# Mutating a minibinder against a Providencia helix-turn-helix transcriptional regulator

Target sequence: MHIAKKKNIYALLGNHLRKARVSKGLSGNELGSIIHLSQQQVSRYELGINKLSLDKLIEIVIFLDIDINEITKIIAKQVEYEKMS

Starting binder: DEEDDEEDDEEYYEELIRLLFVFAVLQIAQAIKNGEPVSEEDLKAFGEARKDANPEQREEVRKLIRQFLPGDDEHGKKIIKILEEAFNA

Modelled complex:
């Protein structure tokens, strides 16, 4: 299968969102109900298969009270890698 | 081949910069809301992302700030002022 080996920041971010959701005791269905997504859509976002819209990403971060510093570090590291390439 | 595609690399880099701007802004906003000082490290990260941001990305971030932090709130006004000074630097 020739699916591109794309660099995927949304996989990294999605994994962090999933960990935060689980730590709050929420199922994917429960989170989806709050942000108006199906359980399947939530799962795909958490795996990075689907790209979250910026509005939804921010909504989830705020709702789950995610440590924004950790997210910023993940992104900044990827920016640094791209500059070195 | 796909790692060497300049068009894909530019799109990915622009995506990273867009995300970095957004989350650096949210981190600064959260510090101000919590009554915490904005760290020099956070300001530096914001400044680095700004240097690589195009005008369209800068306007998107400005719009999001106003959506999440309305201008009537004193904290929102302070955050907007800080970011506008950074945009003009």
């Amino acid at each position: 299968m020739h699916i591109a080996k794309k660099k995927n920041i949304y996989a990294l971010l999605g994994n962090h969102l999933r960990k935060a959701r689980v730590s709050k005791g929420l199922s994917g269905n429960e989170l989806g109900s709050i942000i108006h997504l199906s359980q399947q859509q939530v799962s795909r976002y958490e795996l990075g298969i689907n790209k979250l819209s910026l509005d939804k990403l921010i909504e989830i971060v705020i709702f789950l009270d995610i440590d924004i510093n950790e997210i910023t570090k993940i992104i900044a590291k990827q920016v640094e890698y791209e500059k070195m390439s | 081949d796909e790692e060497d595609d300049e068009e894909d690399d530019e799109e990915y880099y622009e995506e990273l910069i867009r995300l970095l701007f957004v989350f650096a802004v949210l981190q600064i906003a959260q510090a101000i809301k919590n009554g915490e000082p904005v760290s020099e490290e956070d300001l530096k990260a914001f400044g680095e992302a700004r240097k690589d941001a195009n005008p369209e990305q800068r306007e998107e971030v400005r719009k999001l700030i106003r959506q999440f932090l309305p201008g009537d709130d004193e904290h929102g006004k302070k955050i907007i002022k800080i970011l506008e000074e950074a945009f003009n630097a």

All structures and binding effects described here were computed, and none was measured.

## Along the first helix

The first mutant changed the binder's Tyr13, which lay against the target's Val79, Glu82 and Lys83, to Phe. The mutation was predicted to be neutral and was not kept. Phe still met Glu82 and Lys83, suggesting that the hydroxyl was dispensable.

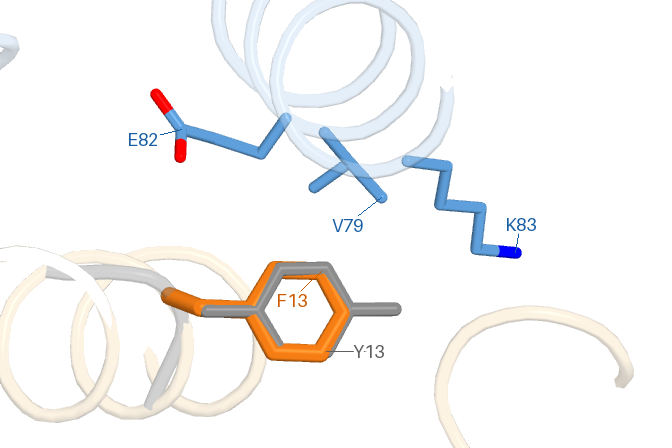
Tyr13 to Phe beside the target's Val79, Glu82 and Lys83, with the old side chain gray, the new one orange and target residues blue. These views use one predicted model apiece and draw its polar contacts as dashes; a bond that most other predictions lack is treated as absent in the text.

Next came Leu20 to Ala, Ala24 to Asp and Gln30 to Tyr. Leu20 had rested on the target's Ile75 and Ala76, Ala24 had grazed Thr72, and Gln30 had touched Ile68. The set was predicted to be tolerated, without gain, so the starting design remained the parent. Ala20 only brushed Ile75 while Tyr30 added the target's Ile62, so losses and gains may have cancelled.

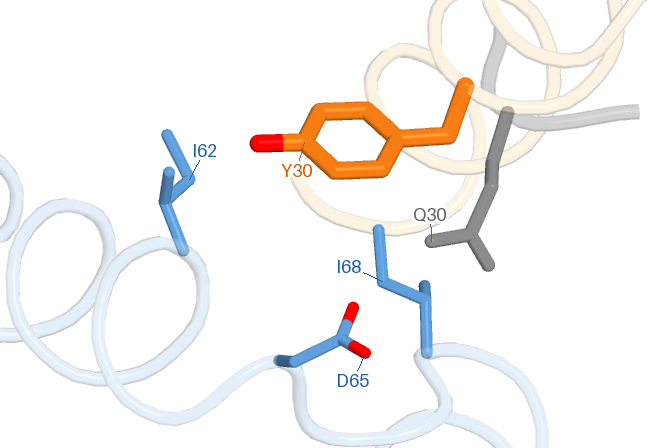
Gln30 to Tyr with the target's Ile62, Asp65 and Ile68.

Lys44 to Ala altered a second-helix residue with no lasting target contact. The prediction was neutral, and the parent stood. Ala made no contact either, which probably explains the indifference.

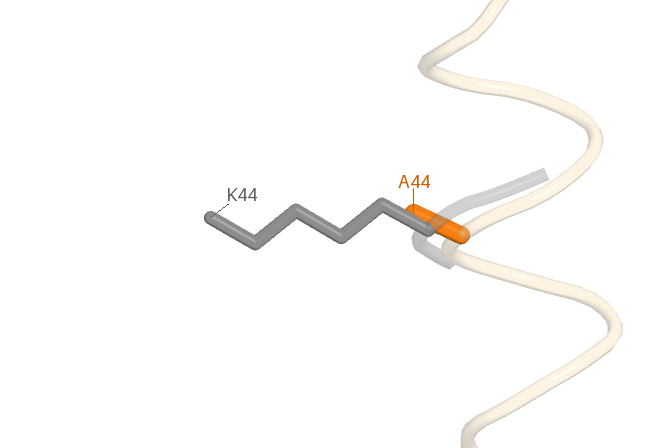
Lys44 to Ala, with no target residue near enough to draw.

Another mutant combined Glu15 to Gln, Leu26 to Lys and Leu64 to Met. Glu15 had hydrogen-bonded to the target's Tyr10 and formed a salt bridge with Lys51, Leu26 had leaned on Ile58, and Leu64 had skimmed Leu54 and Asp55. This was predicted to be severely damaging and was dropped. No reliable binding arrangement emerged. Removing the charge at 15 or pressing one against a hydrophobic surface at 26 could each be responsible.

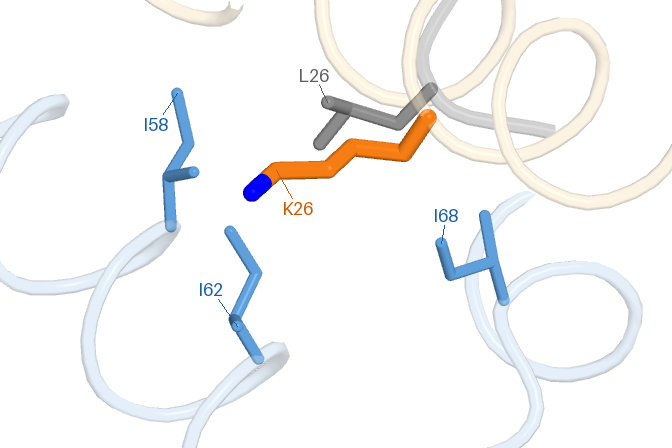
Leu26 to Lys, overlaid on the parent's pose, with the target's Ile58, Ile62 and Ile68.

Tyr13 to Arg, Leu16 to Tyr and Asp42 to Ser followed. Tyr13 had covered the target's Val79, Glu82 and Lys83, Leu16 had nestled among Ile9, Gln78 and Val79, and Asp42 had just reached Asn69. A strongly deleterious prediction ruled the mutant out. It could not be placed on the target with confidence, perhaps because Tyr16 crowded its site or Arg13 faced the like-charged Lys83.

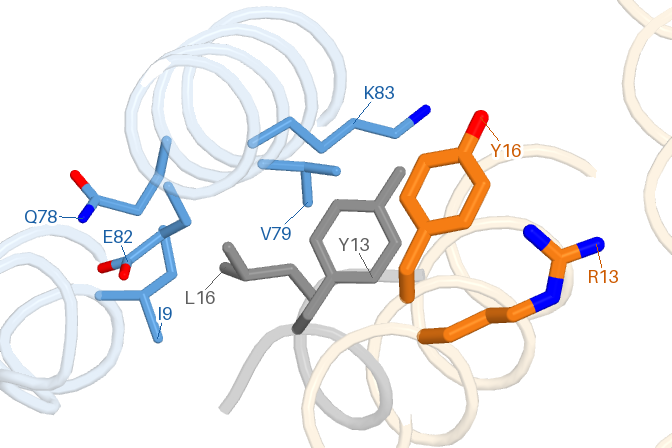
Leu16 to Tyr and Tyr13 to Arg with the target's Ile9, Gln78, Val79, Glu82 and Lys83.

## The polar rim and its neighbors

Val25 to Phe, Gln67 to Lys and Phe87 to Leu all replaced residues lacking steady target contact. Together they were predicted to be advantageous, and this mutant became the parent. Lys67 edged toward the target's Asp55, and the binder's Glu60 settled against Leu54, though contacts with Val79 and Lys83 were lost. Charge attraction or altered packing within the binder may have helped, but no mutation can be singled out.

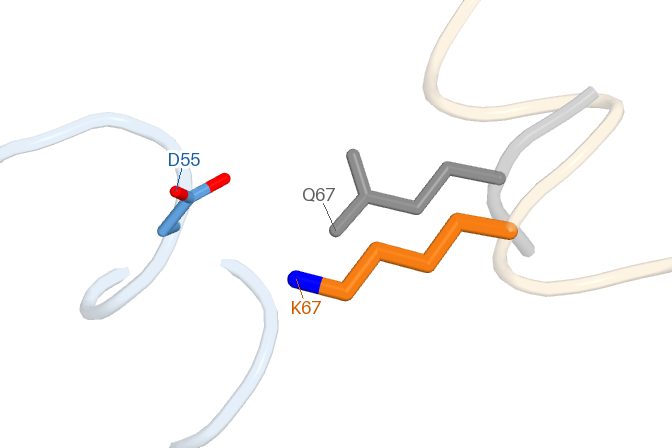
Gln67 to Lys with the target's Asp55.

Glu15 to Asp shortened the side chain that engaged the target's Tyr10 and Lys51. It was predicted to be neutral and was set aside. Asp preserved the hydrogen bond and salt bridge, so either acid apparently had enough reach.

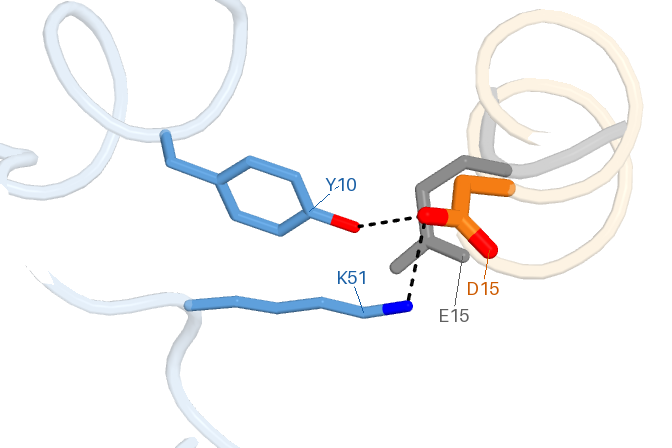
Glu15 to Asp with the target's Tyr10 and Lys51.

The next mutant carried Asp5 to Gln, Gln27 to Met and Glu60 to Asp. Asp5 had made no stable contact, Gln27 had touched the target's Ile68, and Glu60 had lain on Leu54. The combination was predicted to be damaging and was discarded. Met27 spread across Ile68, Asn69 and Thr72, but the binder's Phe23 and Gln30 lost Ile68, and Asp60 scarcely reached Leu54. One residue's new contacts may have come at its neighbors' expense.

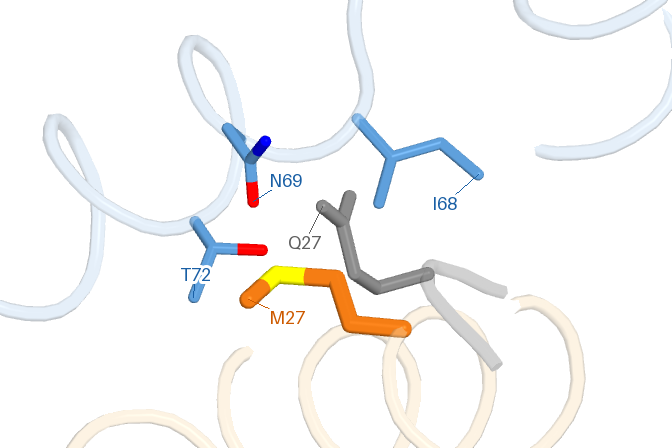
Gln27 to Met with the target's Ile68, Asn69 and Thr72.

Glu15 to Asp returned alongside Leu19 to Pro and Gln30 to Lys. Glu15 had held the target's Tyr10 and Lys51, Leu19 had sat against Ile9, Tyr10 and Ile75, and Gln30 had met Ile68. Predicted to be highly deleterious, the set was rejected. Pro19 and Lys30 made only glancing contact, and Asp15 lost Tyr10. Since Asp15 alone was tolerated, proline is the leading suspect: it lacks the backbone NH that a helix needs.

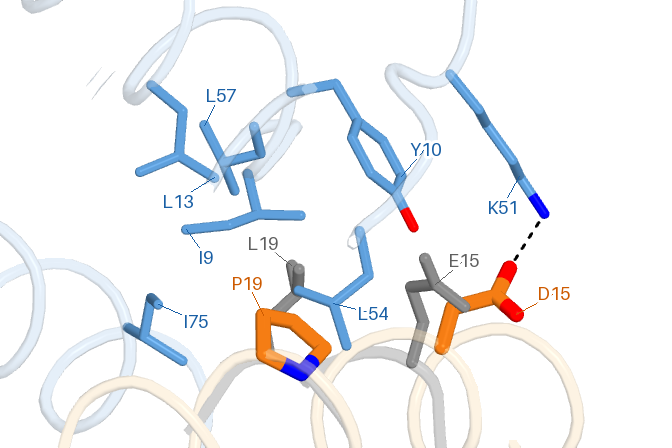
Leu19 to Pro and Glu15 to Asp with the target's Ile9, Tyr10, Leu13, Lys51, Leu54, Leu57 and Ile75.

Tyr12 to His, Leu16 to Phe and Lys67 to Arg came next. Tyr12 had spanned the target's Lys7, Asn8, Ile9 and Glu82, hydrogen-bonding to Gln78 and the Ile9 backbone. Leu16 had touched Ile9, Ile75, Gln78 and Val79, and Lys67 had grazed Asp55. The predicted effect was very damaging, leaving the parent unchanged. Arg67 gained a salt bridge with Asp55, but His12 lost the tyrosine's hydrogen bonds and most of its contact, and Phe16 traded Ile75 for Glu82. A weakened anchor at 12 or excess bulk at 16 could explain the loss.

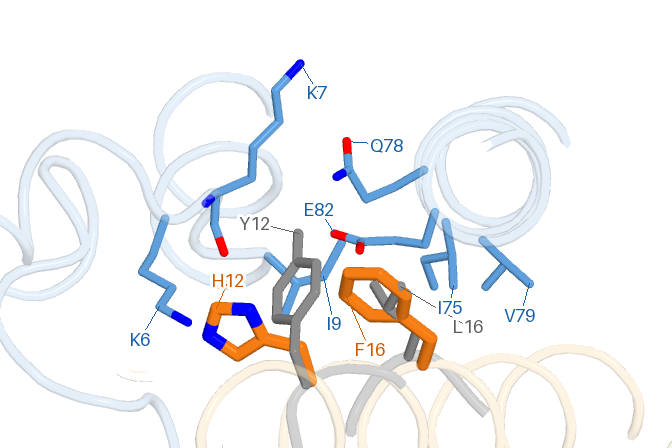
Leu16 to Phe and Tyr12 to His with the target's Lys6, Lys7, Ile9, Ile75, Gln78, Val79 and Glu82.

## Around the target's Leu54 and Ile58

Val22, which contacted the target's Leu54 and Ile58, was changed to Asn. The mutation was predicted to be beneficial and entered the parent. Asn kept only Leu54, while elsewhere the binder picked up Val79, Lys83 and Asn69. The local contacts do not explain why a polar residue helped, though the helix may have seated itself differently.

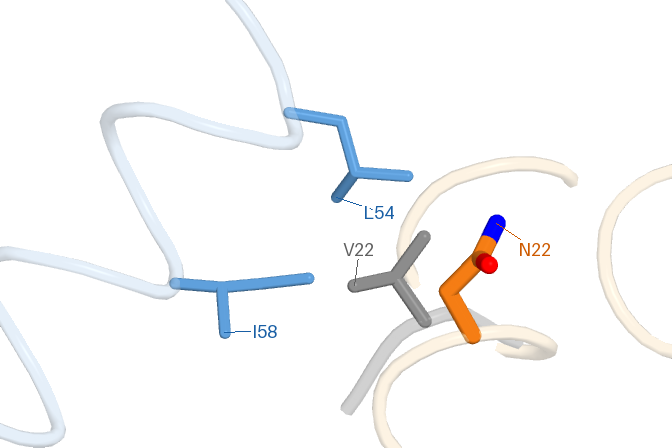
Val22 to Asn with the target's Leu54 and Ile58.

Tyr13 to Phe and Glu15 to Asp were then joined by Leu69 to Val. Tyr13 had touched the target's Glu82 and Lys83, Glu15 had bonded to Tyr10 and Lys51, and Leu69, in a loop, had no steady contact. This mutant was predicted to be advantageous, and all three mutations were carried forward. Phe13 and Asp15 kept their partners, while the binder's Phe23 gained Ile58, Val61 and Thr72. The first two mutations had been neutral alone in earlier parents, so the benefit may reflect Val69, the combination or the changed background.

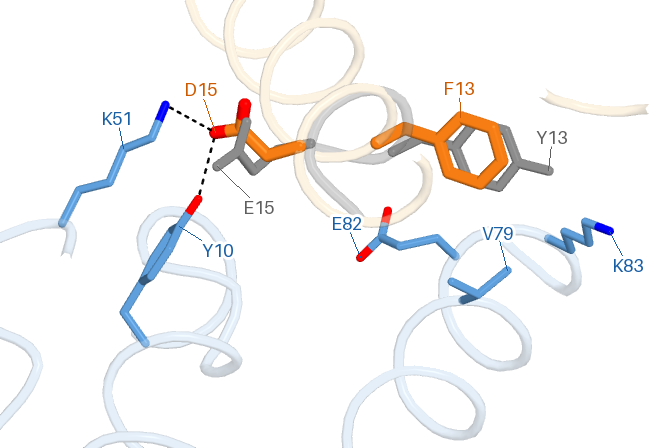
Tyr13 to Phe and Glu15 to Asp with the target's Tyr10, Lys51, Val79, Glu82 and Lys83.

The following mutant had Leu16 to Ala, Leu26 to Ile and Phe68 to Tyr. Leu16 had contacted the target's Ile9, Gln78, Val79 and Glu82, Leu26 had met Ile58 and Ile68, and Phe68 had no lasting partner. A beneficial prediction made this the new parent. The binder shifted, with Ile26 now reaching Leu54, Leu57 and Val61 as well, and Tyr68 lying on Ile58 and hydrogen-bonding to Asp55. Ala16 made little contact, and Tyr12 and Asp15 lost their hydrogen bonds. Less bulk at 16 may have let the helix settle into the hydrophobic surface, although the mutations were not separated.

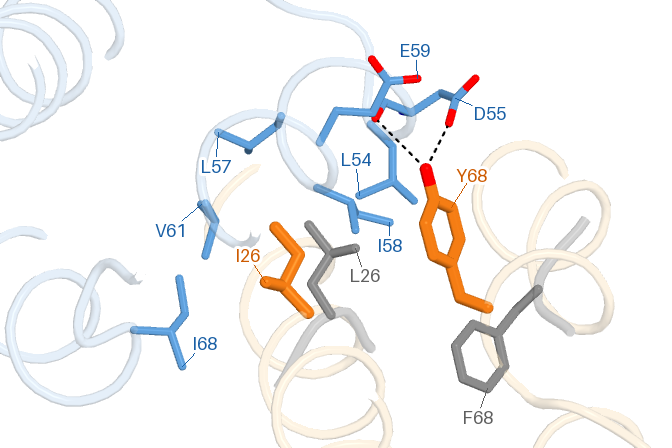
Leu26 to Ile and Phe68 to Tyr, with the parent overlaid on the mutant's pose, beside the target's Leu54, Asp55, Leu57, Ile58, Glu59, Val61 and Ile68.

## The hydrophobic center and its margins

Phe13 to Met, Phe23 to Trp and Leu64 to Val were made together. Phe13 had covered the target's Val79, Glu82 and Lys83, Phe23 had sat among Leu13, Ile68, Ile71, Thr72 and Ile75, and Leu64 had touched Leu54 and Asp55. The mutant was predicted to be strongly deleterious and was not retained. Met13 kept the same partners, and Val64 lost Asp55. Trp23 gave up Ile75 but added Leu57, Val61 and hydrogen bonds to Thr72 and the Ile68 backbone. These contacts hardly explain the penalty, though the larger ring may have strained the fit.

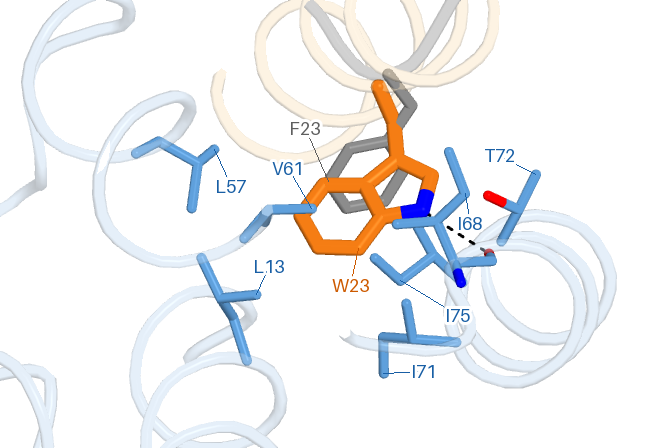
Phe23 to Trp with the target's Leu13, Leu57, Val61, Ile68, Ile71, Thr72 and Ile75.

Arg18 to Lys was combined with Leu19 to Arg and Val61 to Glu. Arg18 had hydrogen-bonded to the target's Tyr10 and Leu52 backbone, Leu19 had rested on Tyr10 and Leu13, and the binder's Val61 had met Leu54. The changes were predicted to be severely damaging, so the parent stayed. No dependable model of the complex resulted, plausibly because charges replaced two hydrophobic residues and lysine could not reproduce arginine's bonding.

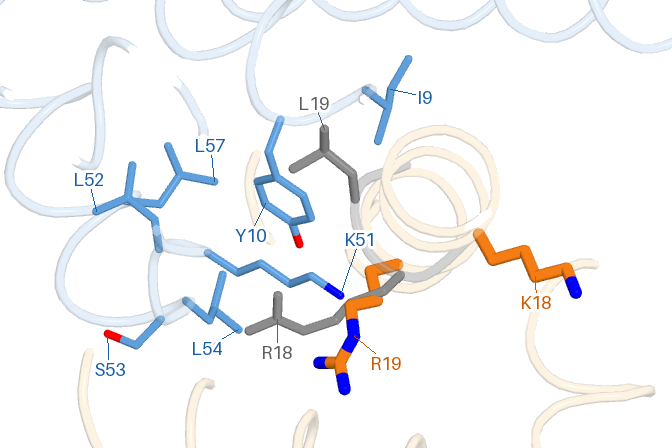
Leu19 to Arg and Arg18 to Lys, overlaid on the parent's pose, with the target's Ile9, Tyr10, Lys51, Leu52, Ser53, Leu54 and Leu57.

Ala29 to Lys altered a first-helix position without steady target contact. It was predicted to be highly deleterious and was left out. Lys found no partner either, yet the binder moved, and its Tyr12 left the target's Ile9 and Glu82. The cause is unclear, but a long, charged side chain may have disturbed the binder's own packing.

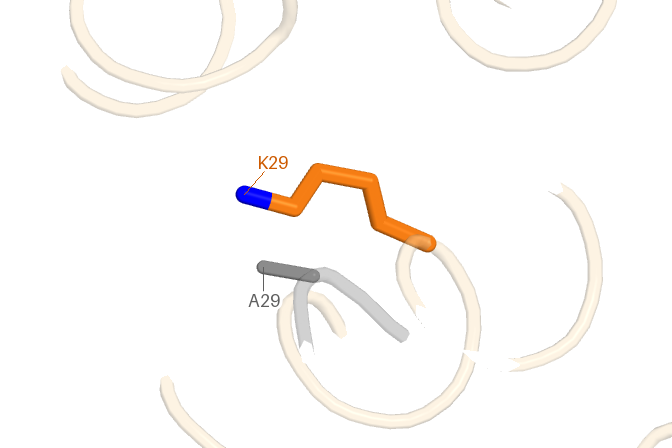
Ala29 to Lys, with the parent overlaid on the mutant's pose and no target residue near enough to draw.

## What the target asks of a binder

The best design was the mutant that introduced Ala16, Ile26 and Tyr68. It was predicted to bind far better than the starting design, with a confidently modelled interface.

Final binder: DEEDDEEDDEEYFEDAIRLLFNFAFIQIAQAIKNGEPVSEEDLKAFGEARKDANPEQREEVRKLIRKYVPGDDEHGKKIIKILEEALNA

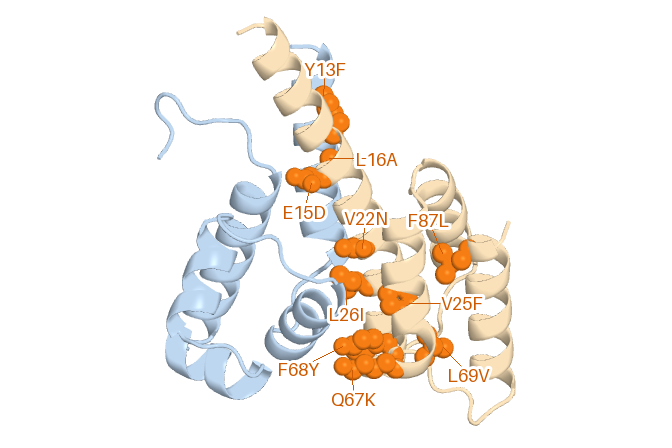
The final complex, with the target pale blue, the binder pale orange and side chains that differ from the start as orange spheres.

The predictions favor a helix presenting Leu19, Phe23 and Ile26 to the hydrophobic surface formed by the target's Leu13, Leu54, Leu57, Ile58, Val61, Ile68, Ile71 and Ile75. At one end, they favor the binder's Tyr12 against the target's Ile9, an aromatic residue at 13 near Glu82 and Lys83, and a small one at 16. Asn was preferred to Val at 22.

Around the rim, the modelled interface pairs acidic binder residues at 8, 9, 11 and 15 with the target's Lys6, Lys7 and Lys51. The binder's Arg18 bonds to Tyr10 and the Leu52 backbone, while its Lys67 and Tyr68 engage Asp55.

The predictions argue against Lys at binder position 29. Less certainly, because these mutations came in groups, they disfavor proline at 19, charges at 19, 26 or 61, His at 12, aromatic rings at 16 and Trp at 23.